Edits to a minibinder against a pyridoxamine 5'-phosphate oxidase N-terminal domain-containing protein

Target sequence: MTQLRPAPPAPRSTTQRREHAQAQLRNRYELWLATGGVAGPHLIPVNYVWDGAQLIMATFEASPTVANLRVNAAARVAVGDHDDVTMIDGTVALVPVGELEPDLAEAFARVSHDPRVMPGLIYLRFRPRRAQVWNGFHEFTNRTVMRDGTWVH

Starting binder: MKIEIKVDGGKKLTIEEAEKLIKSGKGEKVTLTIELSDPNKKGKKTIRFSPLGEMKRLAKDILEILKKYEKEKDAEKVYKIIMKKIKEFFKDF

In silico complex, binder last:
Amino acid sequence: MTQLRPAPPAPRSTTQRREHAQAQLRNRYELWLATGGVAGPHLIPVNYVWDGAQLIMATFEASPTVANLRVNAAARVAVGDHDDVTMIDGTVALVPVGELEPDLAEAFARVSHDPRVMPGLIYLRFRPRRAQVWNGFHEFTNRTVMRDGTWVH
Amino acid sequence: MKIEIKVDGGKKLTIEEAEKLIKSGKGEKVTLTIELSDPNKKGKKTIRFSPLGEMKRLAKDILEILKKYEKEKDAEKVYKIIMKKIKEFFKDF
Repeated sequence: MTQLRPAPPAPRSTTQRREHAQAQLRNRYELWLATGGVAGPHLIPVNYVWDGAQLIMATFEASPTVANLRVNAAARVAVGDHDDVTMIDGTVALVPVGELEPDLAEAFARVSHDPRVMPGLIYLRFRPRRAQVWNGFHEFTNRTVMRDGTWVH
Repeated sequence: MKIEIKVDGGKKLTIEEAEKLIKSGKGEKVTLTIELSDPNKKGKKTIRFSPLGEMKRLAKDILEILKKYEKEKDAEKVYKIIMKKIKEFFKDF
């Protein structure tokens, strides 16, 4: 019998990866945010709150991040480490201070600065569209756990 | 000037107690509220944030400014110094 190449280690199931991504989002407070615009790509670490459906972030309205988002609402976030990746594509709405839900504004202040009492800031509301989860090359195939804004089951 | 530091809108801290909280504050989401007021003028200047992750470094810098200017009478002056530090911290974000 001819031996085929050993199969890679079994990847986690879609359910396991979806639950892992949701736990990462609940249990962490910092992510990398990628934006793009006329000045090209921009990548920053930001603090966030996850409410189960969206990410809330904030930065200075006069920042390069906000400048990018005004011309291109598409963004990508990365949560976790290089060997435990949760990668999410989505869109960002810019939400003026005072227009964000009060409970979300308070939750954000518990992990970062408080735009409600500090001038020049704006909220970023990120809505996920696609999510990918993988913790090594053996998980590259079938890594999508959210498609078109809907979690894959 | 008068400096008030509160945790989660309640317990007041000295500057030294706030420094200790920042060093030992891993794993908890707390909010620090710093209020500066001039006893000869109405109005307060407020800075509110969590000393979590990279905000810990900013918090340390803010507390060092408060210690340096503890005898300063002009709250607006100290507030502007702190806000400049915050804007520098977030520069190019």

All structures and binding outcomes described here were predicted by computation, and none was measured.

1. The first round made the edit I86V in the starting binder, the initial parent. I86, in the third helix, rested against target F60 and M118. The edit was predicted to be tolerated, with no clear gain, and was not kept. Valine touched only M118, suggesting that the contact from this position to F60 was dispensable.

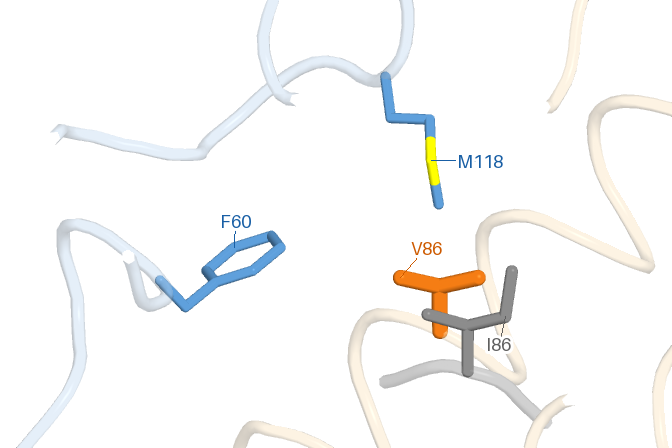
I86V beside target F60 and M118, with the old side chain gray, the new one orange and target residues blue. In every panel, a dashed line is a polar contact in that particular model; the description keeps to bonds found in a majority of the models.

2. T31S was paired with L52P. T31, in the second strand, hydrogen-bonded to the backbone of target A109, and the loop residue L52 lay against target Y29 and V111. The pair was predicted to be severely damaging and was discarded. No reliable complex emerged. Serine retains a hydroxyl, whereas proline constrains the backbone and removes much of leucine's reach, making L52P the likelier, though unproven, cause.

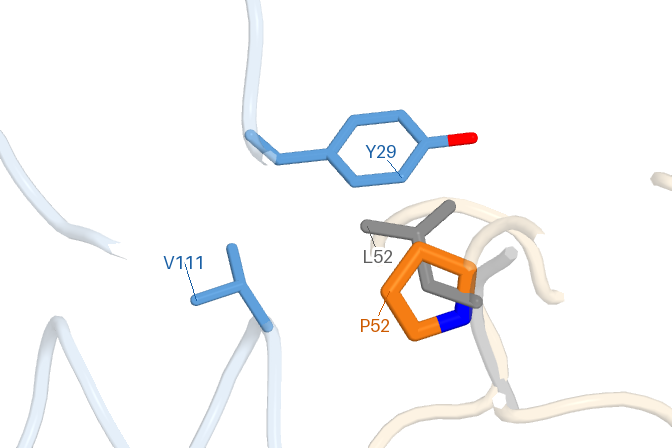
L52P with target Y29 and V111.

3. This round combined K29L and M55L. The loop residue K29 leaned on target R110 and V111, while M55, in the second helix, touched target S112 and H113. The modelled interface deteriorated sharply, and the parent was retained. The binder could not be placed with confidence. Both edits replaced a long, flexible chain with a branched one, which may have fitted poorly, but their effects could not be separated.

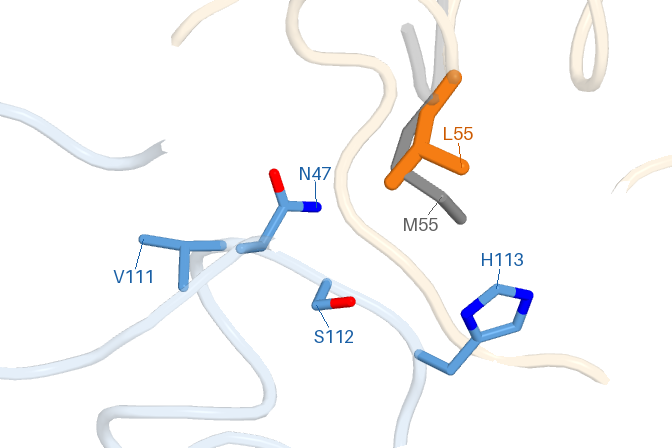
M55L with target N47, V111, S112 and H113.

4. K29R was introduced with F93Y at the binder's C terminus. K29 contacted target R110 and V111; F93 sat against target I44 and P45, with backbone hydrogen bonds to target H42 and T65. The variant was predicted to bind more tightly and became the parent. R29 made a backbone hydrogen bond to R110. Y93 kept the earlier contacts, reached target V46 and hydrogen-bonded to the backbone of P45, plausibly through its added hydroxyl. Either edit could have supplied the gain.

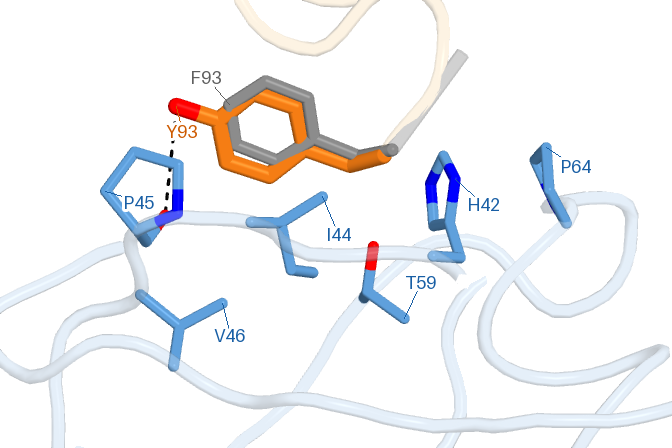
F93Y with target H42, I44, P45, V46, T59 and P64.

5. V30I enlarged a binder loop residue that only grazed target R110. The edit was predicted to be harmless but brought no advantage, so the parent stood. Isoleucine remained just as marginal to R110, and its extra carbon apparently found nothing useful to cover.

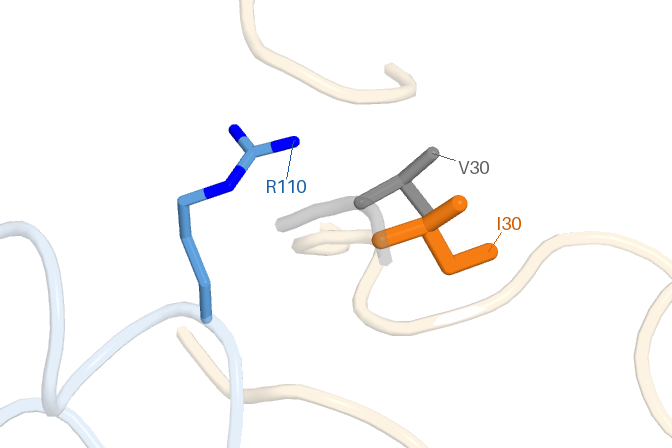
V30I near target R110.

6. T46I and E54R were tested together. T46, in the third strand, lay on target V117, and E54, in the second helix, scarcely reached target E30. The modelled interface improved, and both edits were carried forward. I46 offered V117 a wholly nonpolar partner, while R54 settled against E30. Better hydrophobic matching and removal of a negative charge near a glutamate were both plausible explanations, although neither was isolated.

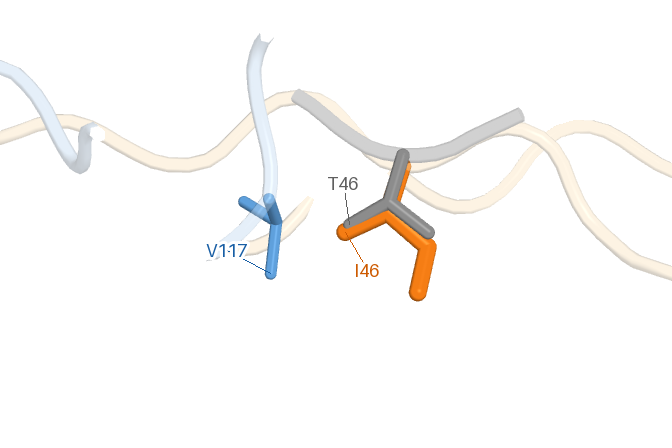
T46I against target V117.

7. S50M was combined with Y93L. The loop residue S50 touched target R110 and V111, hydrogen-bonded to the R110 backbone and paired its own backbone with that of target S112. Y93 covered target I44, P45 and V46. Predicted binding was far weaker, and the variant was dropped. M50 kept the S112 pairing but lost the R110 hydrogen bond, and L93 covered only I44 of the three. Binder R48 also lost its salt bridge to target E106. Removing the hydroxyl, the ring or both probably outweighed the new contacts formed elsewhere.

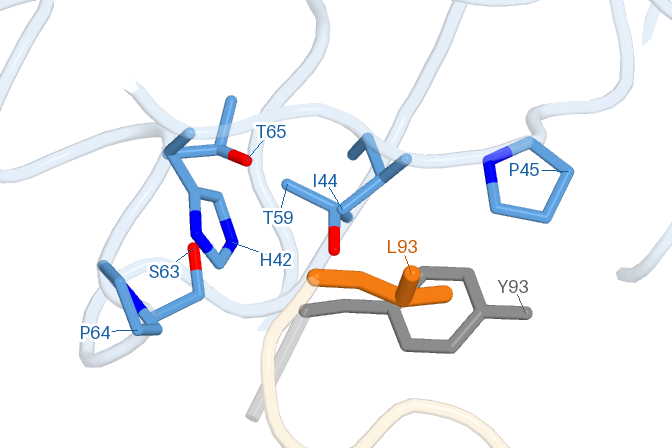
Y93L with target H42, I44, P45, S63 and T65.

8. F49M altered a third-strand residue that rested on target H113. This single edit was predicted to be advantageous and entered the parent. Methionine preserved the H113 contact, and the neighbouring binder residue S50 now lay against target S112. A slimmer, more flexible side chain may have let this segment sit closer to the target.

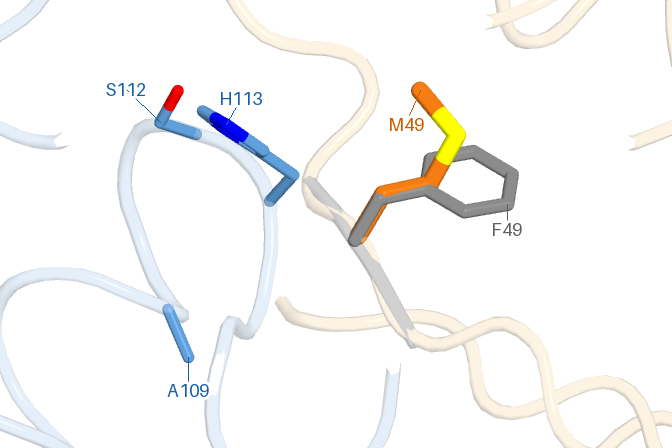
F49M with target A109, S112 and H113.

9. The edits were M55Y and K87R. M55 touched target S112, and K87, in the third helix, lay along target F60. Together they were predicted to be harmful, and neither was kept. Y55 added a contact with target N47 and a hydrogen bond to S112, and R87 stayed on F60, but binder R54 lost a backbone hydrogen bond to target E30. The bulky ring may have displaced its neighbour, though the contacts did not clearly explain the result.

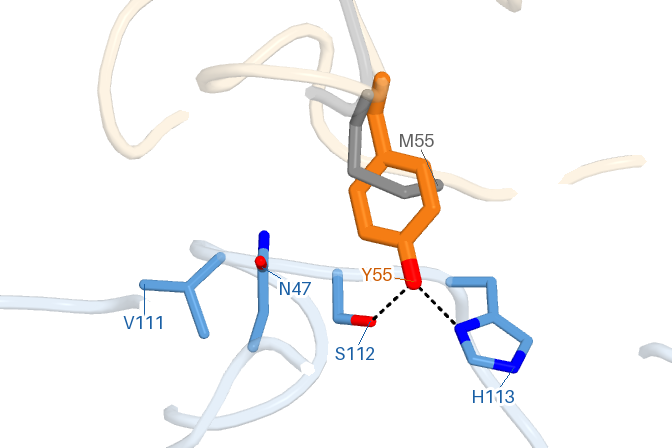
M55Y with target N47, V111, S112 and H113.

10. T31S and I86V were revisited as a pair. T31 hydrogen-bonded to the backbone of target A109, and I86 contacted target F60 and M118. The combination was predicted to be helpful and became the parent. Both smaller residues kept these contacts. Binder D8 came to rest against target R110, and R29 exchanged a hydrogen bond to the backbone of target N27 for one to R26. Because I86V had been neutral in round 1, serine may have allowed a better local fit, but the parents differed. The result also strengthened the suspicion of L52P in round 2.

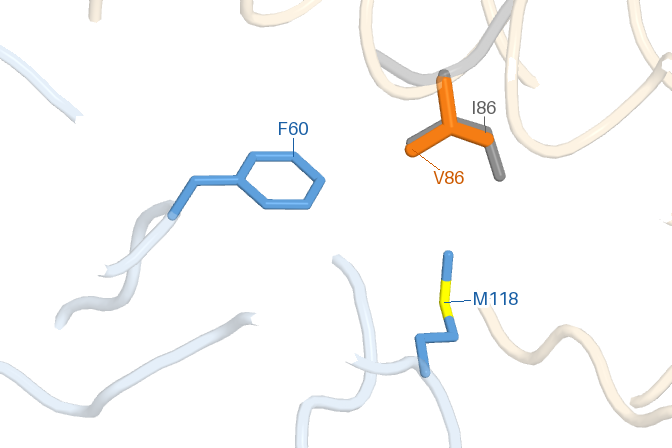
I86V with target F60 and M118.

11. S50F was paired with L52I. S50 was nestled against target R110, V111 and S112, while L52 touched target Y29 and V111 and made a backbone hydrogen bond to target N47. The edits were predicted to be highly damaging and were rejected. No dependable binding arrangement was found. Phenylalanine was probably too large for the serine's site, although isoleucine's branching next to the backbone could also have disturbed the loop.

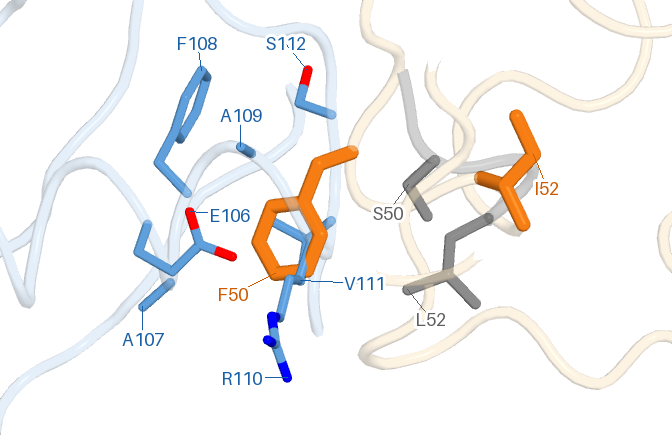
S50F and L52I laid onto the parent's pose, with target residues E106 to S112.

12. R54I replaced a residue that touched target P45 and made a backbone hydrogen bond to target E30. The modelled interface neither improved nor deteriorated appreciably, and arginine was retained. Isoleucine kept both interactions and also reached target V46. A positive charge therefore seemed unnecessary here; any benefit of E54R may have come from losing the glutamate.

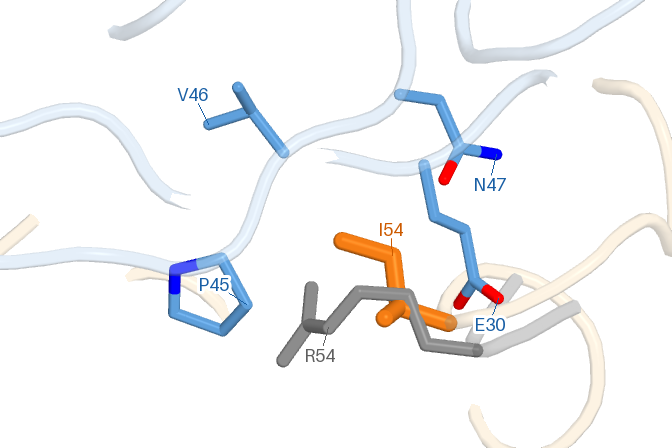
R54I with target E30, P45, V46 and N47.

13. M83D changed a third-helix residue that lay over target M118 and P119. It was predicted to be tolerated, without benefit, and the parent was unchanged. Aspartate lost M118 and only brushed P119, suggesting that the methionine's nonpolar contacts had contributed little.

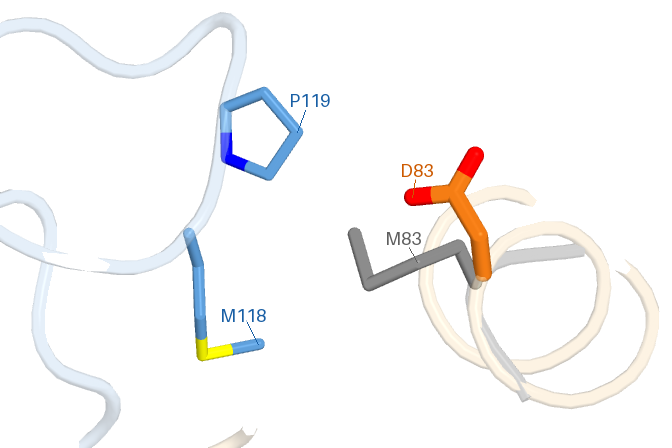
M83D near target M118 and P119.

14. R29D was combined with S31F. R29 hydrogen-bonded to the backbones of target R26 and R28 and leaned on target R110 and V111; S31 hydrogen-bonded to the backbone of target A109. The variant was predicted to bind much more weakly and was set aside. D29 held no stable contact despite the nearby target arginines, probably being too short. F31 touched A109 and R110 but could not supply the side-chain hydrogen bond, and binder V30 lost its backbone pairing with R110. Either edit could have loosened this region.

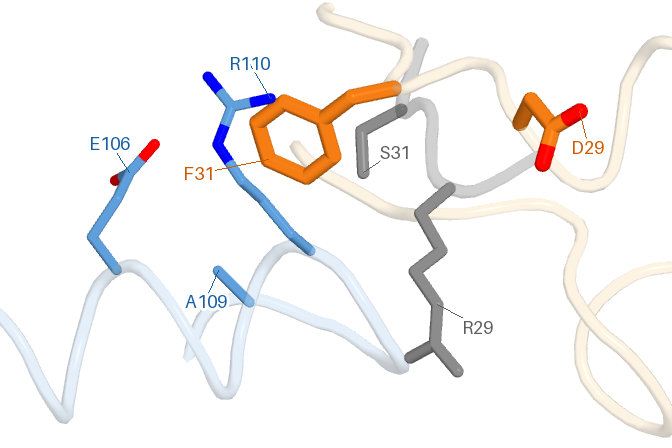
R29D and S31F with target E106, A109 and R110, the parent being laid onto the new pose.

15. S50G removed the side chain that hydrogen-bonded to the backbone of target R110 and fitted against target R110, V111 and S112. The modelled interface deteriorated greatly, so serine was kept. Glycine made backbone hydrogen bonds with target A109 and S112 but lost the side-chain interactions, and binder D8 and R29 no longer rested on R110. Together with rounds 7 and 11, this single edit suggested that the site needed a small side chain bearing a hydroxyl.

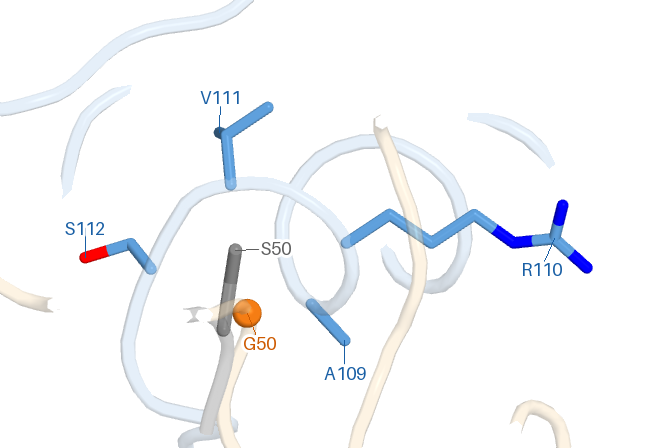
S50G with target A109, R110, V111 and S112.

The best design came from round 10 and carried K29R, T31S, T46I, F49M, E54R, I86V and F93Y. Its complex was confidently modelled, and it was predicted to bind much more tightly than the starting binder.

Final binder: MKIEIKVDGGKKLTIEEAEKLIKSGKGERVSLTIELSDPNKKGKKIIRMSPLGRMKRLAKDILEILKKYEKEKDAEKVYKIIMKKVKEFFKDY

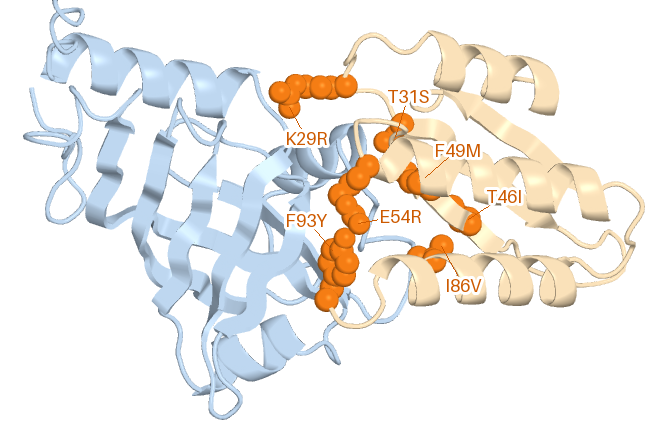
The final complex, with the target pale blue, the binder pale orange and side chains that differ from the start shown as orange spheres.

Overall, the predictions favored a binder that closely followed target residues A109 to D114. Serine at binder position 50 was the clearest requirement, and methionine was preferred to phenylalanine at 49. Paired edits gave less certain support for a small hydroxyl-bearing residue at 31, a long basic one at 29, leucine at 52 and methionine at 55. Binder D8 and R48, never edited, formed salt bridges to target R110 and to target E106 and D114, respectively. Around this core, the favored designs placed isoleucine 46 on target V117, phenylalanine 90 on target F60 and H113, and tyrosine 93 across target I44 to V46. Binder positions 30, 54, 83 and 86 accepted substitutions with little change. The predictions argued against removing the serine side chain at 50 and, more tentatively, against bulk at 31, 50 or 55, proline or isoleucine at 52, leucine or aspartate at 29, and leucine at 55 or 93.